Antibody Fv variants against ribosomal protein uS9

The starting design is a 231-residue antibody Fv that sits against helices and loops of the small ribosomal subunit protein uS9 from Streptococcus pyogenes. All structures and binding outcomes here are computed, not measured.

Target sequence: MAQAQYAGTGRRKNAVARVRLVPGTGKITVNKKDVEEYIPHADLRLIINQPFAVTSTEGSYDVFVNVVGGGYGGQSGAIRHGIARALLQVDPDFRDSLKRAGLLTRDARMVERKKPGLKKARKASQFSKR

Starting design: VH: EVQLVQSGAEVKKPGASVKVSCKASGYTSRTYIIHWVRQAPGQGLEWIGGIVNYYRFPFYRRKFQGRVTMTADTSTSTVYMELSSLRSEDTAVYYCARLQPGTKSLDYWGQGTLVTVSS VL: DVQVTQSPSSLSASVGDRVTITCRSSESVRSVRGSYFLSWYLHKPGKAPQLLIYEASTRASGVPDRFSGSGSGTDFTLTISSLQPEDFATYYCQQGKGTRTTFGQGTKVEIK

Predicted starting complex, target first:
Amino acid sequence: MAQAQYAGTGRRKNAVARVRLVPGTGKITVNKKDVEEYIPHADLRLIINQPFAVTSTEGSYDVFVNVVGGGYGGQSGAIRHGIARALLQVDPDFRDSLKRAGLLTRDARMVERKKPGLKKARKASQFSKR
Amino acid sequence: EVQLVQSGAEVKKPGASVKVSCKASGYTSRTYIIHWVRQAPGQGLEWIGGIVNYYRFPFYRRKFQGRVTMTADTSTSTVYMELSSLRSEDTAVYYCARLQPGTKSLDYWGQGTLVTVSS
Amino acid sequence: DVQVTQSPSSLSASVGDRVTITCRSSESVRSVRGSYFLSWYLHKPGKAPQLLIYEASTRASGVPDRFSGSGSGTDFTLTISSLQPEDFATYYCQQGKGTRTTFGQGTKVEIK
């Protein structure tokens, strides 16, 4: 089979993530390490996976990331943003779901998280409207 | 091992709302996807919508857009479907089911909740 | 919108008969991995639907060998090689491409 490759660059705080998607089984590699090794925090890995959940593409792509700058929180946000932008290259019809989930805009603030998607802090975006 | 347990039967008048719960157990993952499917008497299965619990991200069939709201409470592992402006045509058994994301199949189903809408 | 059309709407058959039910989608339900987001369900009155076949041809756990699925692209078939008394039910196909899913209208299999 021919191997399509889709790219996107994501940013959050001081972090920049170069993301490549290849048809596959959902394996995520960050800076040449498995994502569970690179980011041991489960909540941050859930942030990374959000674009696949909202486009119903979980398990469809392997992900290769080169990320620099920031800490694990910023890097996770940057990776999420890069995945969302790469998914637009996969299928422009994903735009509605990605936009509704707030995943196509970079958070431009340079401070710590403002509205994380976790219960104690308000989620930055939740599109439950039609 | 995965189990989905739904709330009990409901009788409603036209114009009211109903909120059906679906409690999930047997999961080790914090994220899962629940779809809602109904069957009216003499009719086939009809998909209503679904929700990704952790992200509280719903997607609805267009027919139900504006009348259905799906929500999730991660602390109790429960998702909810609320259908408003009820009509007699909404009389049905409502099922929740887990969507397996890799195969897009509905592999575990709740027991069903009968909702009756009558004057 | 992906439309899913199932045929026939009903059929009468005897125990031991070979039964074939078809499902056609308005567009391909093929995944990027090459599998098909096409599933088959059995539904009896008073019970929850039961998954029989997923990815067009893979039997779900505990489903007898007499059930098989085939097809590709837009055309899919459920076959029951030798109908048993417990197989009298309504059968549904379901497509799962994208964020929305669709069920066929159902096929009622009745005893002759």

Numbering is sequential along each chain rather than by an antibody scheme. In CDR-H2, heavy-chain Tyr54 and Tyr55 lie on the target helix carrying Leu46, and heavy-chain Phe57 rests among target Val54, Ser97, Arg100 and Ala101. CDR-H3 meets the target loop at Ser56 and Glu58, while CDR-H1 reaches target Asp43 and Leu46. The light chain touches target Gly24, Thr55, Gly59, Ser60 and Tyr61. Each design is compared with its parent, the best design so far.

Design 1 swaps heavy-chain Gly102 to Val and light-chain Val32 to Pro. With both swaps, the Fv is predicted to bind the target slightly more tightly. In CDR-H3, the glycine has no steady contact, and valine only grazes target Glu58 and Gly59. In CDR-L1, proline keeps the old valine's packing against target Ser60 and Tyr61, and light-chain Arg33 gains target Thr25. Both swaps may stiffen their loops, though neither can be credited separately. This becomes the parent.

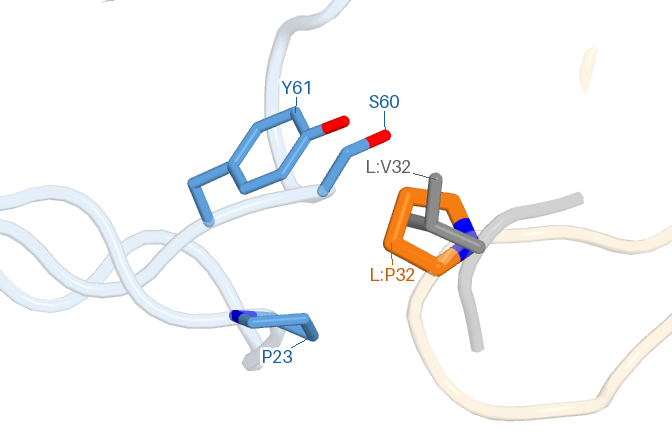
Light-chain Val32 to Pro, with the old side chain gray, the new one orange, and target Pro23, Ser60 and Tyr61 blue. Throughout, dashed lines are the polar contacts of just the one model drawn; only those that persist from model to model count as bonds in the text.

Design 2 swaps light-chain Pro32 to Met. If it goes ahead, the parent is expected to be roughly matched as a binder. Proline rests on target Ser60 and Tyr61, whereas methionine just brushes target Tyr6, Pro23 and Tyr61. New CDR-H2 contacts with target Met110 and Arg113 may offset the looser fit. The parent stays.

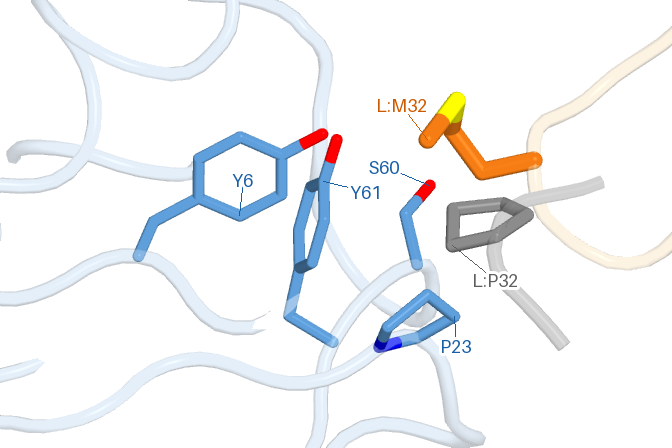
Light-chain Pro32 to Met, with target Tyr6, Pro23, Ser60 and Tyr61.

In design 3, introducing heavy-chain Tyr55 to Ile sharply lowers predicted affinity. The tyrosine hydrogen-bonds to the backbone of target Leu46 and lies against target Gln50 and Ala53. With isoleucine, the Fv cannot be placed reliably. A shorter, branched side chain probably cannot cover the helix as a ring does. Tyrosine is kept.

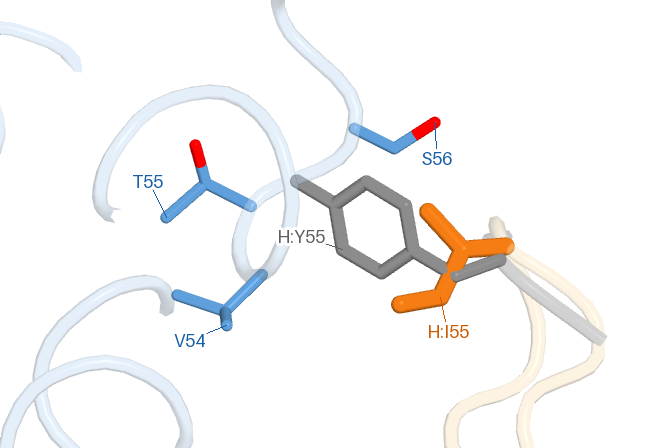
Heavy-chain Tyr55 to Ile, with the old binder laid onto the new pose and target Val54, Thr55 and Ser56.

Design 4 swaps heavy-chain Val52 to Phe. Taken alone, this variant is predicted to bind far less tightly than the parent. Both side chains reach from CDR-H2 to target Ala53, but heavy-chain Phe57 now loses target Ser97. The larger ring may disturb the loop's seating, despite a contact gained between heavy-chain Thr31 and target Leu46. Valine stays.

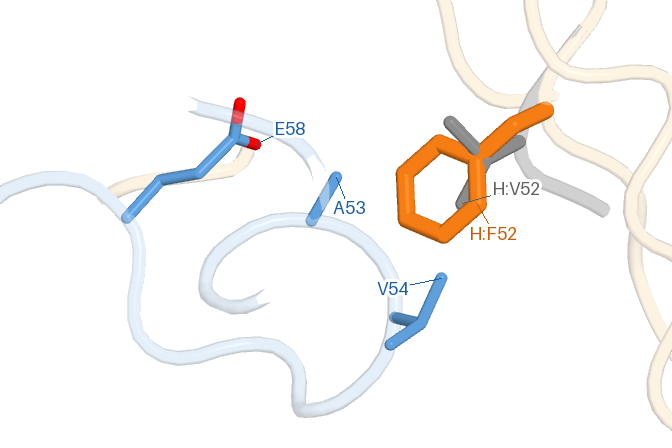
Heavy-chain Val52 to Phe, with target Ala53, Val54 and Glu58.

Design 5 swaps light-chain Pro32 to Ser. If it goes ahead, the parent is expected to be much the better binder. Proline's packing against target Ser60 and Tyr61 gives way to an uncertain pose. Small, polar serine may offer too little nonpolar surface for this patch. The swap is dropped.

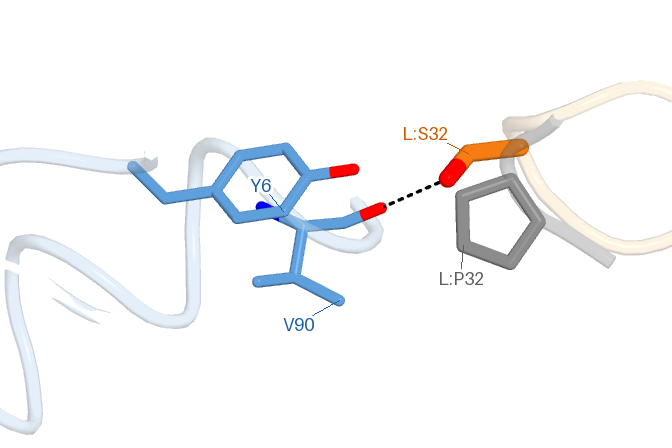
Light-chain Pro32 to Ser, with the old binder laid onto the new pose and target Tyr6 and Val90.

In design 6, introducing heavy-chain Phe57 to Tyr greatly lowers computed affinity. The ring still meets target Val54 and Ala101, but packing against target Ser97 and Arg100 turns into hydrogen bonds. Heavy-chain Pro58 loses its backbone hydrogen bond to target Arg100, heavy-chain Pro101 leaves target Glu58, and heavy-chain Arg62 approaches the like-charged target Lys129. Accommodating the hydroxyl seems to shift the Fv at a cost the new bonds do not repay. Phenylalanine stays.

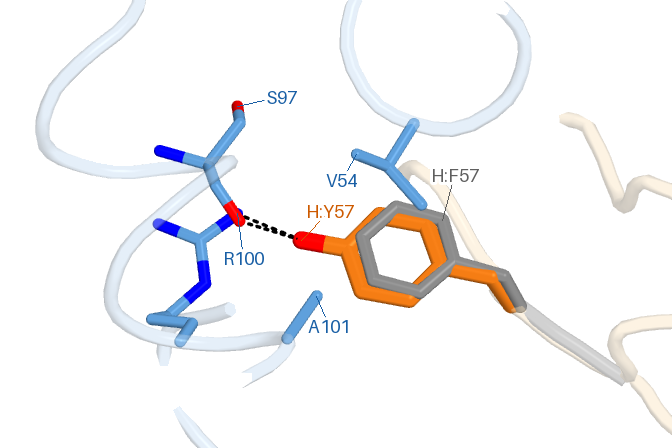
Heavy-chain Phe57 to Tyr, with the old binder laid onto the new pose and target Val54, Ser97, Arg100 and Ala101.

Design 7 swaps light-chain Pro32 to Leu. On its own, this variant is modelled as binding far less tightly than the parent. Proline sits against target Ser60 and Tyr61, while leucine yields no dependable pose. Since flexible, unbranched methionine is tolerated, shape probably matters as well as hydrophobicity. Proline is kept.

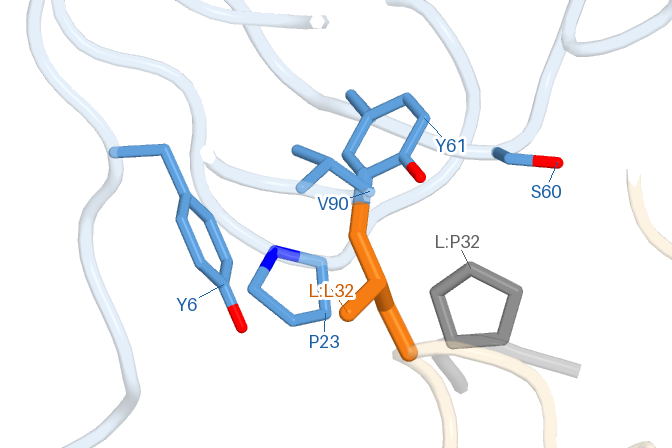
Light-chain Pro32 to Leu, with target Tyr6, Pro23, Ser60, Tyr61 and Val90.

Design 8 swaps heavy-chain Tyr55 to Phe. If it goes ahead, the parent's predicted binding is about matched. The hydrogen bond to target Leu46 disappears, but the ring keeps target Gln50 and Ala53 and adds target Ile47 and Phe127. Set beside isoleucine, this suggests the ring matters more than the hydroxyl. The parent stays.

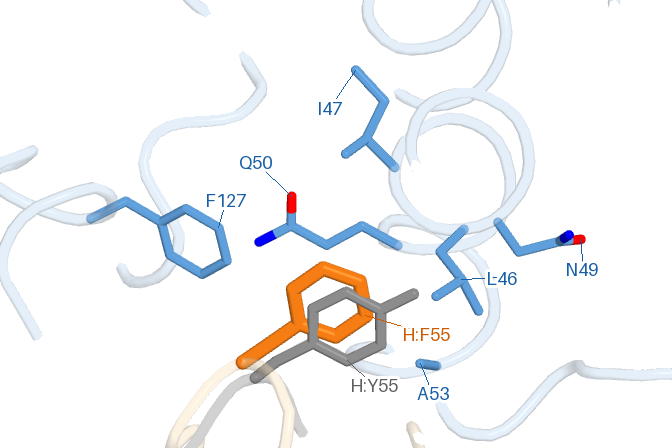
Heavy-chain Tyr55 to Phe, with target Leu46, Ile47, Gln50, Ala53 and Phe127.

In design 9, introducing light-chain Thr99 to Leu steeply lowers predicted affinity. This CDR-L3 threonine rests against target Thr55, and with leucine the binding position is unresolved. The site may lack room for a larger side chain. The swap is dropped.

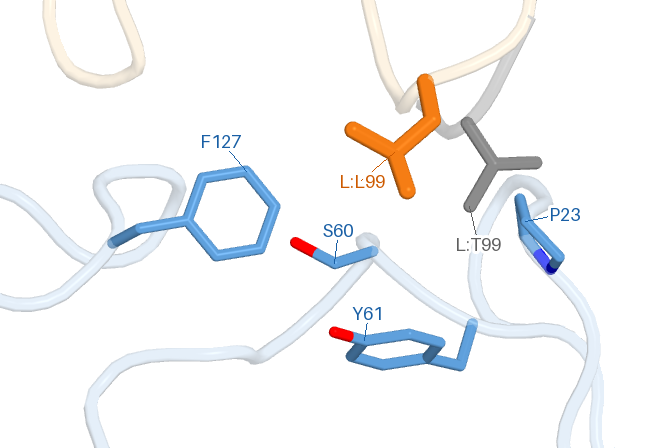
Light-chain Thr99 to Leu, with the old binder laid onto the new pose and target Pro23, Ser60, Tyr61 and Phe127.

Design 10 swaps heavy-chain Arg30 to Pro. Taken alone, this variant is predicted to bind more tightly than the parent. CDR-H1 trades a salt bridge with target Asp43 for packing against target Leu46. Exposed salt bridges often contribute little, so a rigid, nonpolar ring beside leucine may be worth more. This becomes the parent.

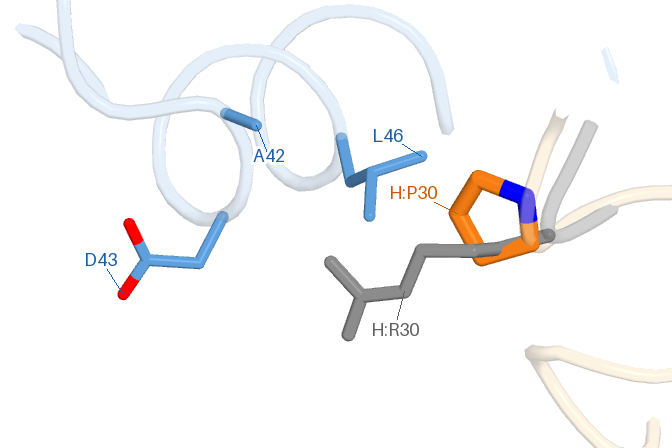
Heavy-chain Arg30 to Pro, with target Ala42, Asp43 and Leu46.

Design 11 swaps light-chain Thr99 to Ser. If it goes ahead, the parent is expected to be about equalled. Threonine here contacts target Thr55 and Ser56, while serine only skims the latter. Losing a methyl group appears much easier than fitting in leucine. Threonine stays.

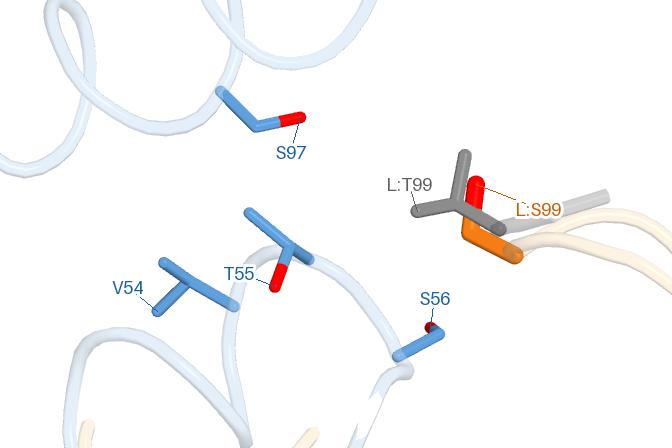
Light-chain Thr99 to Ser, with target Val54, Thr55, Ser56 and Ser97.

In design 12, introducing heavy-chain Tyr32 to Phe lowers computed affinity. Neither CDR-H1 residue touches the target steadily. Heavy-chain Val52 loses target Ala53, while the heavy chain gains contacts with target Gln126 and Phe127, so the effect is probably indirect. The parent stays.

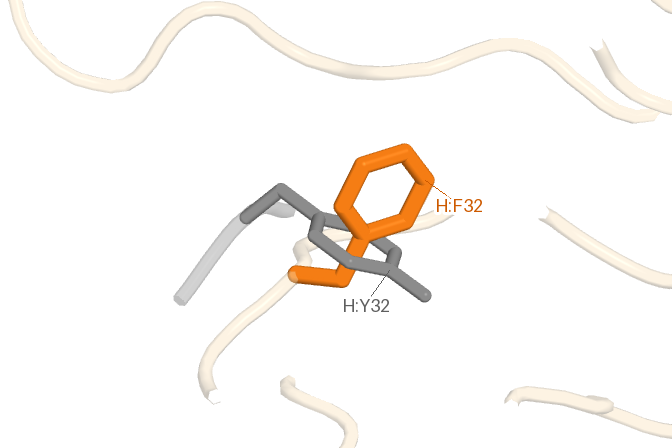
Heavy-chain Tyr32 to Phe, with no target residue near enough to draw.

Design 13 combines heavy-chain Tyr32 to Phe, heavy-chain Ile33 to Thr and light-chain Ser35 to Lys. Taken together, they give tighter predicted binding than the parent. The old isoleucine grazes target Glu58, but none of the new residues, in CDR-H1 and CDR-L1, makes a steady contact. The contacts do not explain the gain, though it shows that a swap unfavorable alone can belong to a favorable set. All three carry forward.

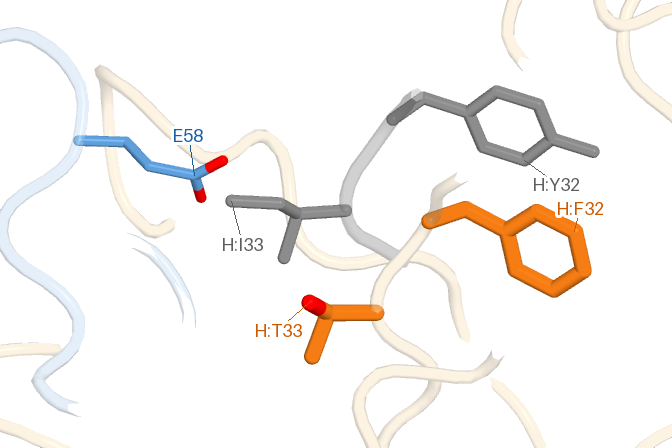
Heavy-chain Ile33 to Thr and Tyr32 to Phe, with target Glu58.

Design 14 swaps light-chain Val29 to His. If it goes ahead, the parent is predicted to be outperformed as a binder. Neither CDR-L1 residue holds a target contact, but heavy-chain Tyr55 gains a hydrogen bond to target Asn49, and heavy-chain Val102 settles against target Gly59. An indirect adjustment of the Fv's seating could be responsible. This becomes the parent.

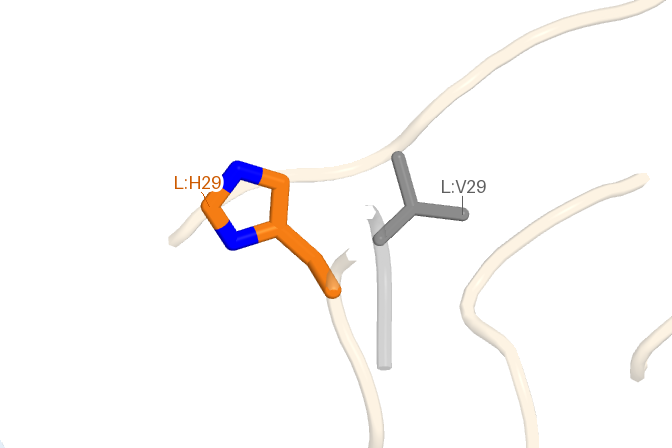
Light-chain Val29 to His, with the old binder laid onto the new pose and no target residue near enough to draw.

In design 15, introducing heavy-chain Val102 to Ser keeps predicted affinity about level. Valine's packing against target Gly59 gives way to glancing contacts with target Glu58, Gly59 and Ser60. A new hydrogen bond from heavy-chain Lys104 to target Ser56 may compensate. Valine stays.

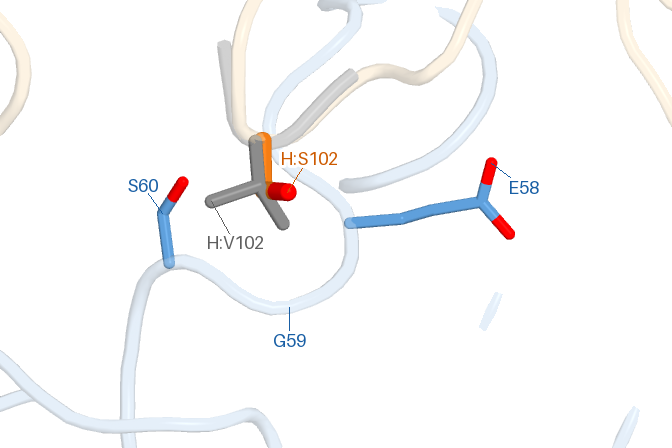
Heavy-chain Val102 to Ser, with target Glu58, Gly59 and Ser60.

Design 14 ranks best overall, with a confidently modelled interface and far better predicted binding than the start. It carries heavy-chain Pro30, Phe32, Thr33 and Val102, and light-chain His29, Pro32 and Lys35.

Final design: VH: EVQLVQSGAEVKKPGASVKVSCKASGYTSPTFTIHWVRQAPGQGLEWIGGIVNYYRFPFYRRKFQGRVTMTADTSTSTVYMELSSLRSEDTAVYYCARLQPVTKSLDYWGQGTLVTVSS VL: DVQVTQSPSSLSASVGDRVTITCRSSESHRSPRGKYFLSWYLHKPGKAPQLLIYEASTRASGVPDRFSGSGSGTDFTLTISSLQPEDFATYYCQQGKGTRTTFGQGTKVEIK

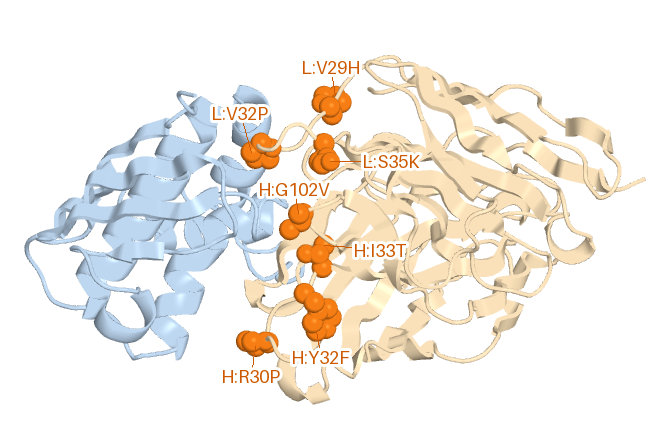
The final complex, with the target pale blue, the binder pale orange and side chains that differ from the start as orange spheres.

The predictions favor an interface carried by CDR-H2 against the target's helices. It wants compact valine at heavy-chain 52 beside target Ala53, an aromatic ring at heavy-chain 55 over target Gln50 and Ala53, and phenylalanine at heavy-chain 57 among target Val54, Ser97, Arg100 and Ala101. Around this core they favor proline at heavy-chain 30 against target Leu46, proline or methionine at light-chain 32 near target Tyr61, and small threonine or serine at light-chain 99. Heavy-chain 102 accepts valine or serine. Light-chain His29 and the three swaps of design 13, as a set, are favored without direct contact. The predictions argue against phenylalanine at heavy-chain 52, isoleucine at heavy-chain 55, an added hydroxyl at heavy-chain 57, serine or leucine at light-chain 32, leucine at light-chain 99, and heavy-chain Phe32 on its own.